# Fitting a minibinder to a Chitinophaga receiver domain

How can a helical protein satisfy charged side chains, exposed backbone and nonpolar patches all at once? That is the problem posed by this site on a response regulator receiver domain-containing protein from Chitinophaga. An acidic helix lies beside loops that mix polar and hydrophobic groups, and any polar group the binder covers needs a replacement for the water it loses.

The target sequence: MQEGPIWIVTEDREDHELIQEILNELDFKTELVLFTKSEDLLACLDQAKEAPFIIISDANLPGMNGFELREQLLSTPNKKFHSVPFIFWSVTPSEVQVQRAYELKAHGFFIKEATYEEWRDSLLIIIRYWQKSKTPSKKDQPSAPQL

The starting minibinder, 78 residues long: MIVEALLKLFKKASPEEQIYLYRIIKALLEIIREEVREATGGNEEEVERVQEFIFTILTALRRIIYRSWRERKRREQQ

Co-folded model of the target and the binder:
Amino acid sequence: MQEGPIWIVTEDREDHELIQEILNELDFKTELVLFTKSEDLLACLDQAKEAPFIIISDANLPGMNGFELREQLLSTPNKKFHSVPFIFWSVTPSEVQVQRAYELKAHGFFIKEATYEEWRDSLLIIIRYWQKSKTPSKKDQPSAPQL
Amino acid sequence: MIVEALLKLFKKASPEEQIYLYRIIKALLEIIREEVREATGGNEEEVERVQEFIFTILTALRRIIYRSWRERKRREQQ
């Protein structure tokens, strides 16, 4: 099966450039979709034919923050997005934020590190982990009797 | 102002010096966050204000570090 795109929401355009540069260096051919606002990600979700491979979100965003975005994703009637890995990012996660993220069933909370190499290493670990992980199909799964 | 002068000195430092200073500043700000939490009994409003303040400072410093690293890499390729 082919992996879906990586969706990232961060308001910082320089982070967009950094992420793209890192993915090019690592030779990942996975499509990258970048959002500056949570609302744009949610609008894209309503139009999407396939679930993304992974969603990575800043915790702090103007307007709808990353926690509110995660809440919206969990409550969506479109169940294919409930099983998409959702990872938070912050330069300085607080204990309260990390606890809240895990209450919202986050699949991780990573630190936005200071160096290019630290960012590259973090993205490599995240992407490789989920590439090797067994995840639900990007298509609707057929119903099967549960015994 | 003193803050602007310190920022100008930070911008002139090498990327390695900036990263070292960033880690020290981050550690100090995170200690201050804990001290405020203890002093206010975990008051949600004060904790959130401090979190936003620290987040803003560290985000700005990290952007400076990235720009310095990118500029060095660009010059080395010329």

All structures and outcomes here are computed, not measured. Each trial makes one or two swaps in the incumbent, the best design so far.

## Trial 1: E30D

Were the binder to carry E30D, how would it fare against the target? Likely worse than the starting design, which remains the incumbent. E30, on binder helix 2, hydrogen bonds to the target's T92, whereas aspartate only grazes it. The charge is the same, so the loss probably comes from the shorter reach.

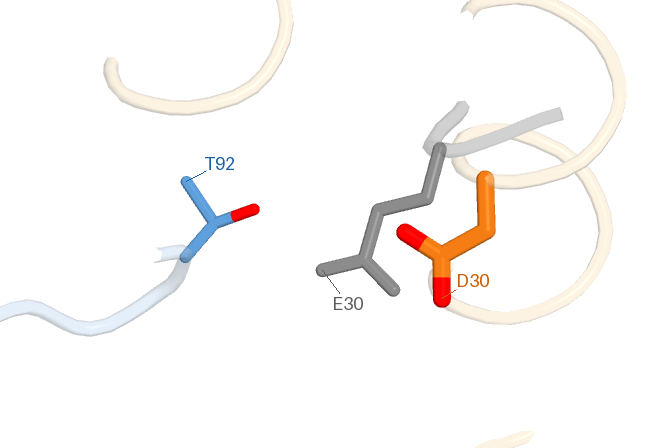
E30D beside target T92, with the old side chain in gray, the new one in orange and the target in blue. Dashes in these pictures mark polar contacts in a single prediction; the text goes by what most predictions agree on, which may be fewer bonds.

## Trial 2: F55V and R72E

Should we expect F55V with R72E to leave binding intact, or change it? The prediction is a change for the better, and both swaps enter the incumbent. On helix 3, valine keeps phenylalanine's contacts with target N60 and V91, while position 72 has no lasting target contact in either form. Elsewhere, binder K26 meets target T92, binder R62 gains a hydrogen bond to the backbone of target E113, and target E14 trades binder Y66 for R63. Less bulk may let the helices settle differently, but neither swap can be credited alone.

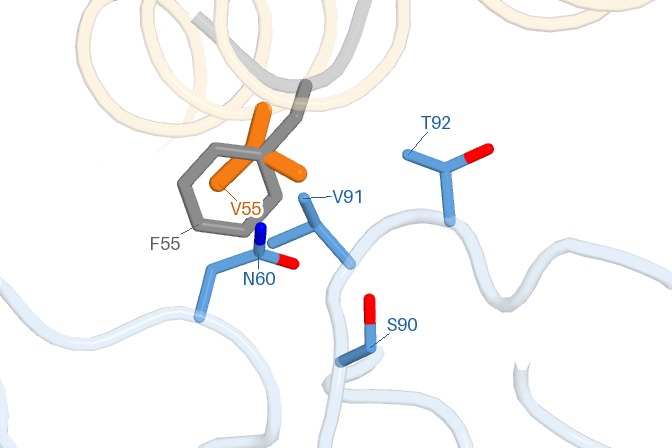
F55V with target N60, S90, V91 and T92.

## Trial 3: Q51Y and I54K

What consequence do Q51Y and I54K have for binding? It becomes far weaker in the prediction. On helix 3, Y51 keeps glutamine's hydrogen bonds to target Q97 and the T92 backbone and adds one to N60, while K54 adds a bond to target T92. However, binder K26, E30 and R33 each lose an interaction with that threonine. The newcomers may be displacing helix 2, so new hydrogen bonds need not mean a net gain.

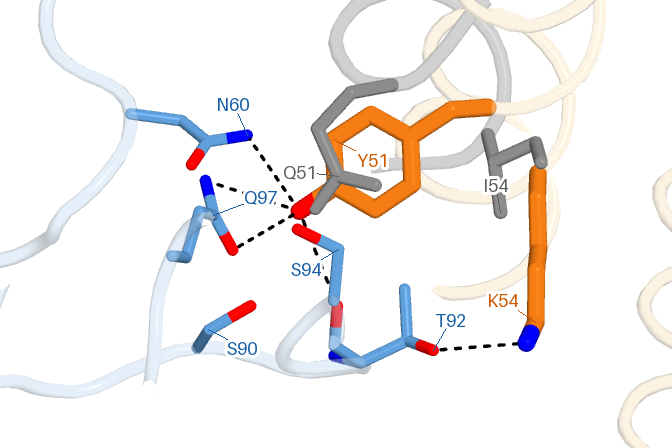
Q51Y and I54K with target N60, S90, T92, S94 and Q97.

## Trial 4: K26Y and R62S

Could K26Y with R62S give the binder a tighter hold? No, the modelled hold is far looser. R62, on helix 3, forms a salt bridge with target D15 and bonds to the E113 backbone; serine merely brushes target A114. On helix 2, Y26 gains hydrogen bonds to target T92 and the V91 backbone, but binder E30 loses its bond to T92 and R33 its bond to target P93. Both regions change, so either swap could carry the cost.

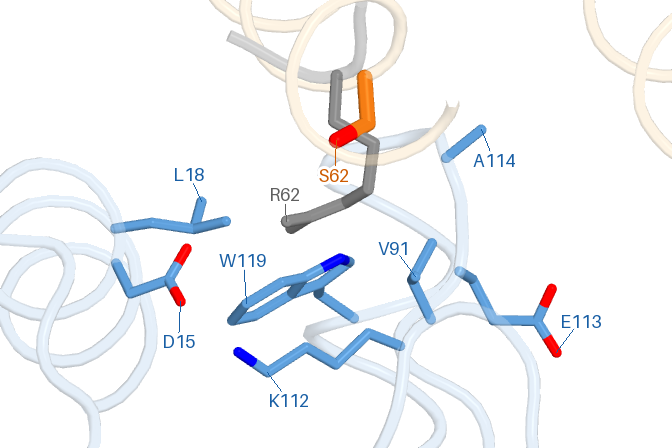
R62S with target residues including D15, K112, E113 and A114.

## Trial 5: L21A

What does L21A do to affinity? It leaves predicted affinity about where it was, and the incumbent keeps its leucine. Neither side chain at this helix 2 position engages the target consistently, so trimming it seems to take nothing from the interface.

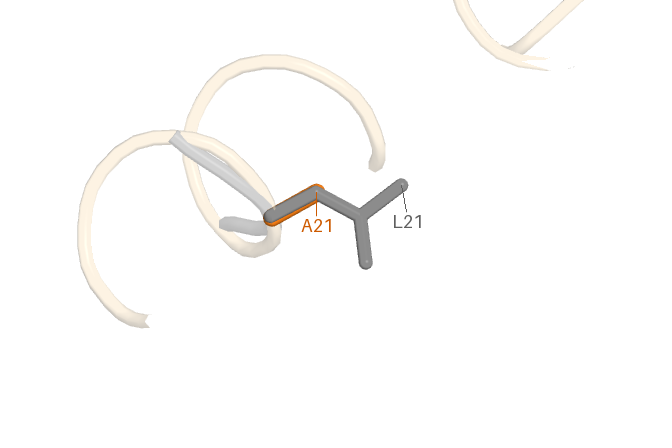
L21A, with no target residue near enough to draw.

## Trial 6: Y66F

Would Y66F leave the design binding any differently? Yes, it is predicted to bind more strongly, and the swap joins the incumbent. Y66, on helix 3, touches target L18 and hydrogen bonds to E21. Phenylalanine gives up that bond but nestles against target L18, A114, T115 and Y116. Without a hydroxyl to satisfy, the ring can apparently sit more snugly between the target's helix and loop.

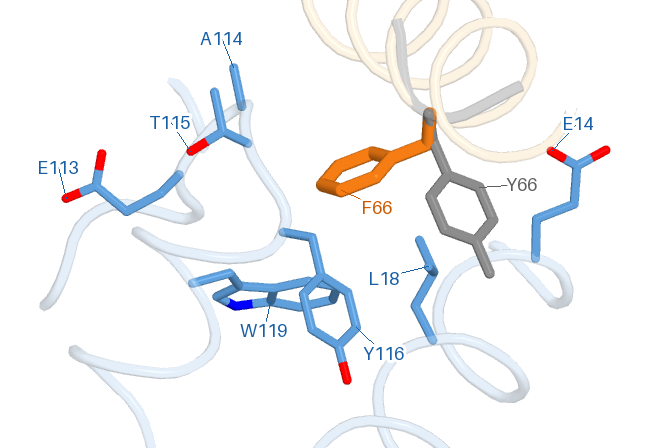
Y66F with target residues including L18, A114, T115 and Y116.

## Trial 7: I19V and R62L

How would a binder carrying I19V and R62L fare beside the incumbent? Likely worse. V19, on helix 2, retains the contact with target T115 and adds A114. L62 also touches A114, but lacks arginine's salt bridge to target D15, its bond to the E113 backbone and its contacts with K112 and W119. Those losses make R62L the likelier cause, though this pair alone cannot settle it.

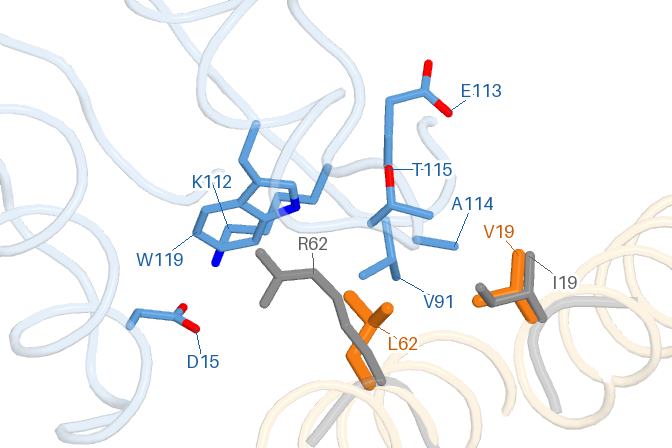
R62L and I19V with target residues including D15, E113, A114 and T115.

## Trial 8: S14N and R49E

Should S14N with R49E preserve binding, or alter it? Computed binding stays essentially intact, and neither swap is kept. Binder position 14 lies in a loop and 49 on helix 3, both without a regular target partner before or after. Binder R70 slips off target L18, evidently at little cost.

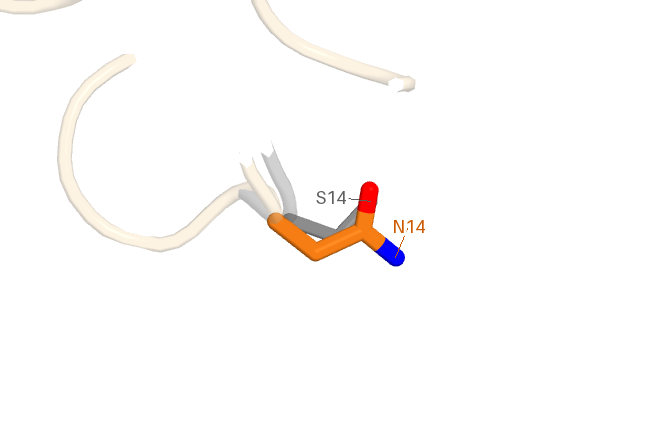
S14N, with no target residue close enough to show.

## Trial 9: R62L

What follows from R62L on its own? Predicted binding becomes weaker, so the swap is costly even without I19V. Leucine again keeps only target A114 from arginine's set of partners. Arginine offers a long carbon stem for packing and a charged tip for target D15, which seems to outweigh its closeness to the target's positive K112. Leucine supplies only nonpolar surface.

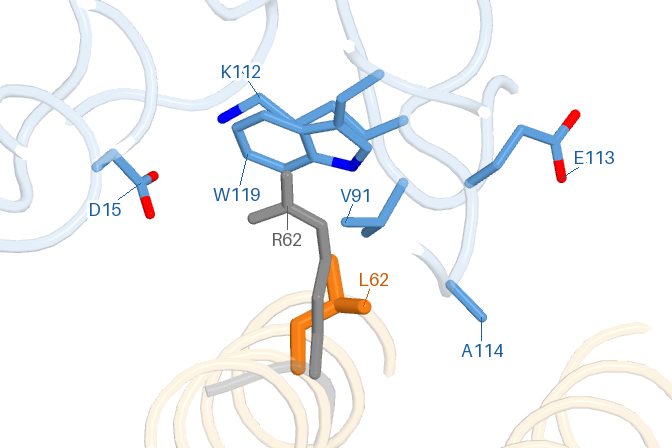
R62L with target D15, V91, K112, E113, A114 and W119.

## Trial 10: T59N and R62L

Could T59N with R62L tighten the hold? No, the predicted hold stays similar, and the incumbent stands. Yet R62L alone is a setback, so T59N appears to compensate. On helix 3, T59 only skims target D12 and V91, whereas N59 rests against V91, and L62 now reaches V91 as well as A114. This closer fit may make up for the missing salt bridge.

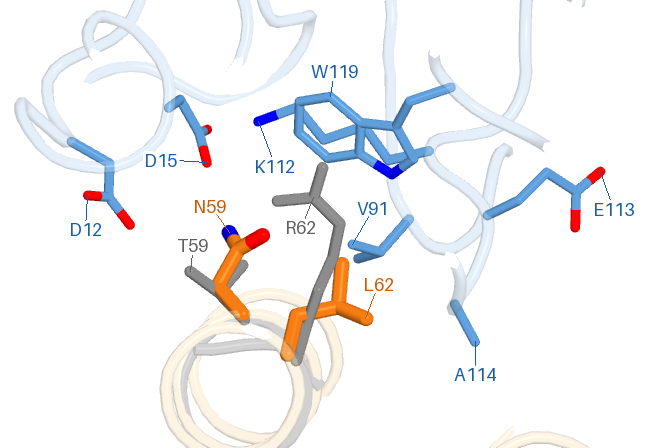
R62L and T59N with target residues including D12, D15, V91 and A114.

## Trial 11: R33T

What does R33T do to affinity for the target? It reduces the computed affinity. From helix 2, R33 hydrogen bonds to the target's T92 side chain and the backbone of T92 and P93, and lies against S94. Threonine maintains none of this. Exposed loop backbone suits a long hydrogen bond donor, and threonine is probably too short to span the gap.

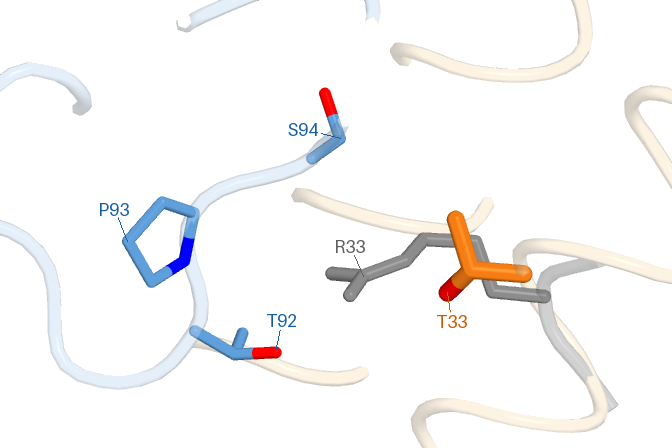
R33T with target T92, P93 and S94.

## Trial 12: L21A and R37A

Would L21A with R37A make the design bind any differently? Essentially no differently, by prediction, so neither is adopted. These helix 2 positions form no persistent target contact, with or without the swaps. Compare binder R33, one turn from R37: an arginine's value seems to depend on having a partner.

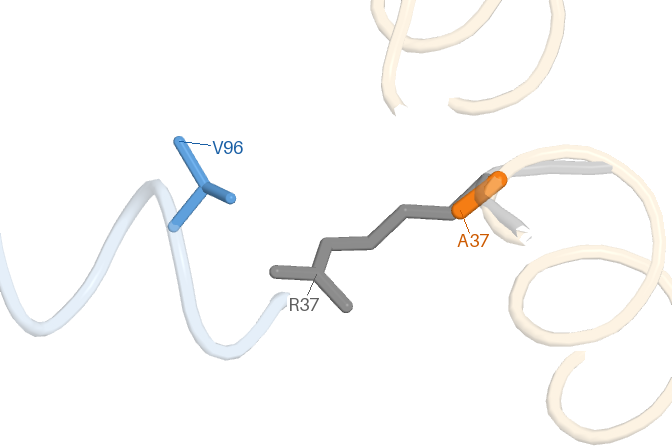
R37A with target V96.

## Trial 13: E48M

Were the binder to carry E48M, how would it compare? Likely on par with the incumbent, which stays. Neither glutamate nor methionine at this helix 3 position settles against the target, and added hydrophobic surface generally helps only when it has something to cover.

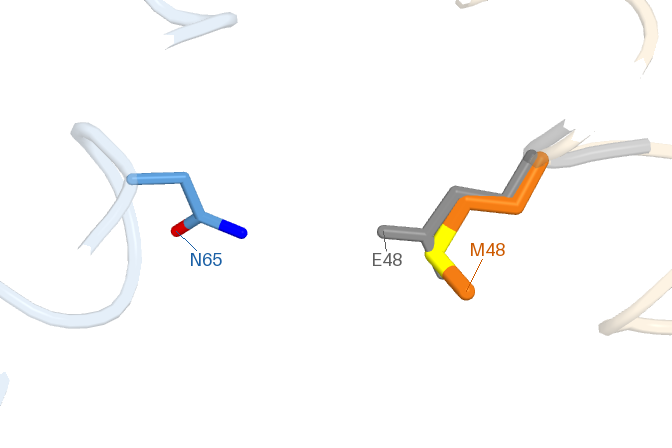
E48M with target N65.

## Trial 14: K26E

Should we expect K26E to leave binding intact? No, the predicted change is for the worse. K26, on helix 2, leans on target T92, while glutamate makes only glancing contact with target V91. Binder E30 also loses its hydrogen bond to T92. A new negative charge one turn from E30 may push that side chain out of place.

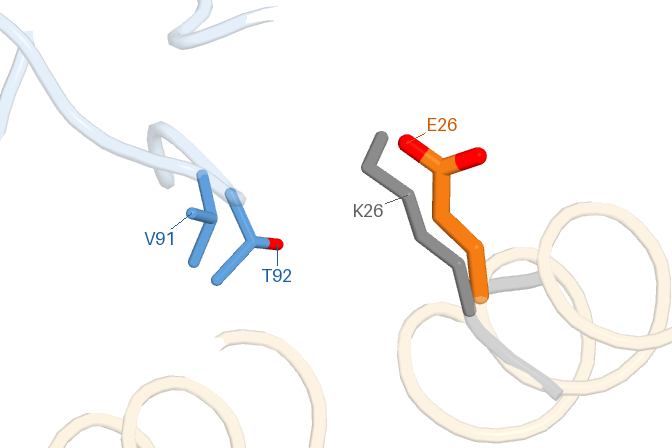
K26E with target V91 and T92.

## Trial 15: Q51Y and F66V

What consequence does Q51Y with F66V have? Modelled binding becomes far weaker. V66 keeps target L18 but loses the ring's contacts with A114, T115 and Y116, plausibly leaving that patch underfilled. Y51 adds hydrogen bonds to target N60 and S90, which do not rescue the design. Both trials containing Q51Y bring large losses, but neither isolates it.

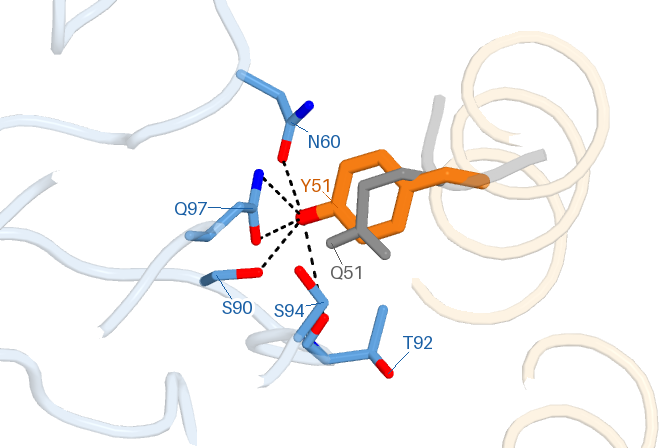
Q51Y with target N60, S90, T92, S94 and Q97.

## Trial 16: M1G and T59N

Could M1G with T59N give a tighter hold? No, the expected hold is similar, and the incumbent is unchanged. Binder position 1 has no stable target contact either way. N59 again meets target V91, while binder R62 gains V91 but loses its packing with target K112 and its bond to the E113 backbone. That trade may explain why the benefit seen beside L62 does not appear here.

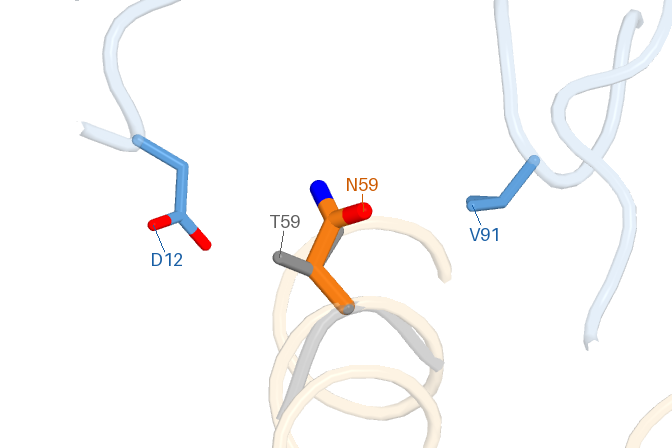
T59N with target D12 and V91.

## Trial 17: I19L and R23A

What do I19L and R23A do to affinity? They leave predicted affinity about the same and are not carried forward. On helix 2, L19 keeps target T115 and adds A114, while A23 gives up arginine's salt bridge to target E118. Either that bridge contributes little or the leucine offsets its loss.

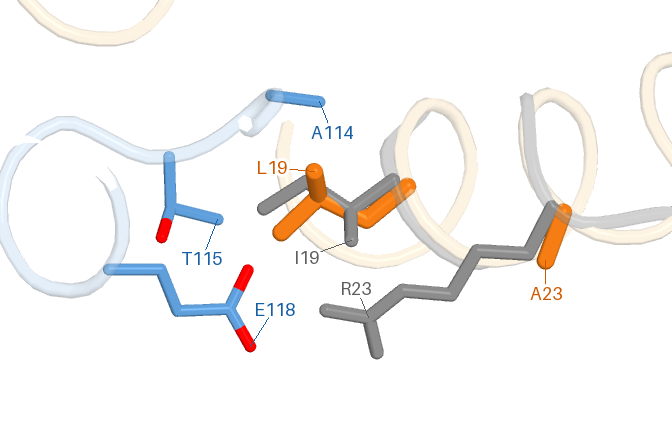
I19L and R23A with target A114, T115 and E118.

## Trial 18: E52H and R70Y

Would E52H with R70Y leave the design binding differently? Yes, more weakly, according to the prediction. On helix 3, H52 loses glutamate's faint contact with target N60. Y70 still lies against target L18 but cannot replace arginine's salt bridge to E21. The lost charge pair is the more plausible cause, although the swaps are not separated.

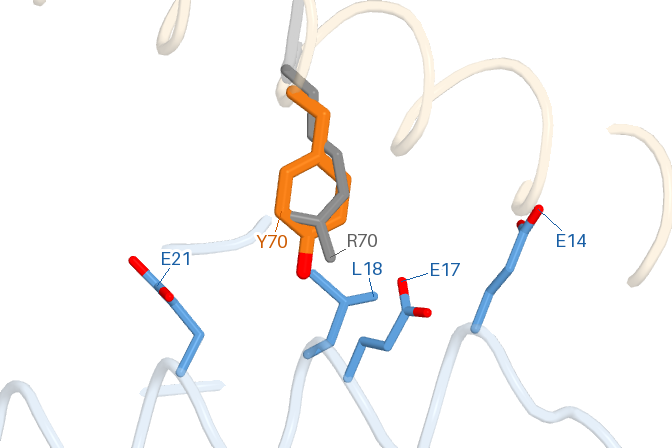
R70Y with target E14, E17, L18 and E21.

## The resulting design and what the target wants

The best design overall is the incumbent from trial 6, carrying F55V, Y66F and R72E. It is predicted to bind far better than the start, and its interface is modelled with confidence.

Its sequence: MIVEALLKLFKKASPEEQIYLYRIIKALLEIIREEVREATGGNEEEVERVQEFIVTILTALRRIIFRSWREEKRREQQ

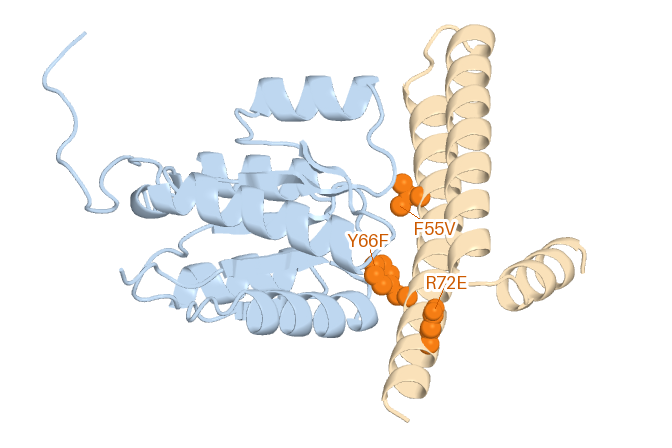
The whole final complex, with the target in pale blue, the binder in pale orange and the side chains changed by F55V, Y66F and R72E as orange spheres.

Around the target's T92 loop, the predictions favor long polar side chains on binder helix 2: K26, E30 and R33. Reversing the charge at 26 or shortening 30 or 33 weakens predicted binding. Nearby on helix 3, they favor keeping Q51 and I54 and using a compact valine at 55, though that evidence comes from paired swaps.

At the target's L18 and A114 to Y116 patch, they favor a nonpolar aromatic ring at binder position 66. Facing the acidic helix, they favor binder R62 for target D15 and probably R70 for target E21, although L62 is tolerated alongside N59. Binder R63 and R67 pair with target D12 and E14, but their importance is untested.

Swaps at positions without target partners offer little on their own. The predictions argue against removing those charge pairs at 62 and 70 without compensation, shrinking the ring at 66 while enlarging 51, and adding hydrogen bonds near target T92 at the expense of those already there.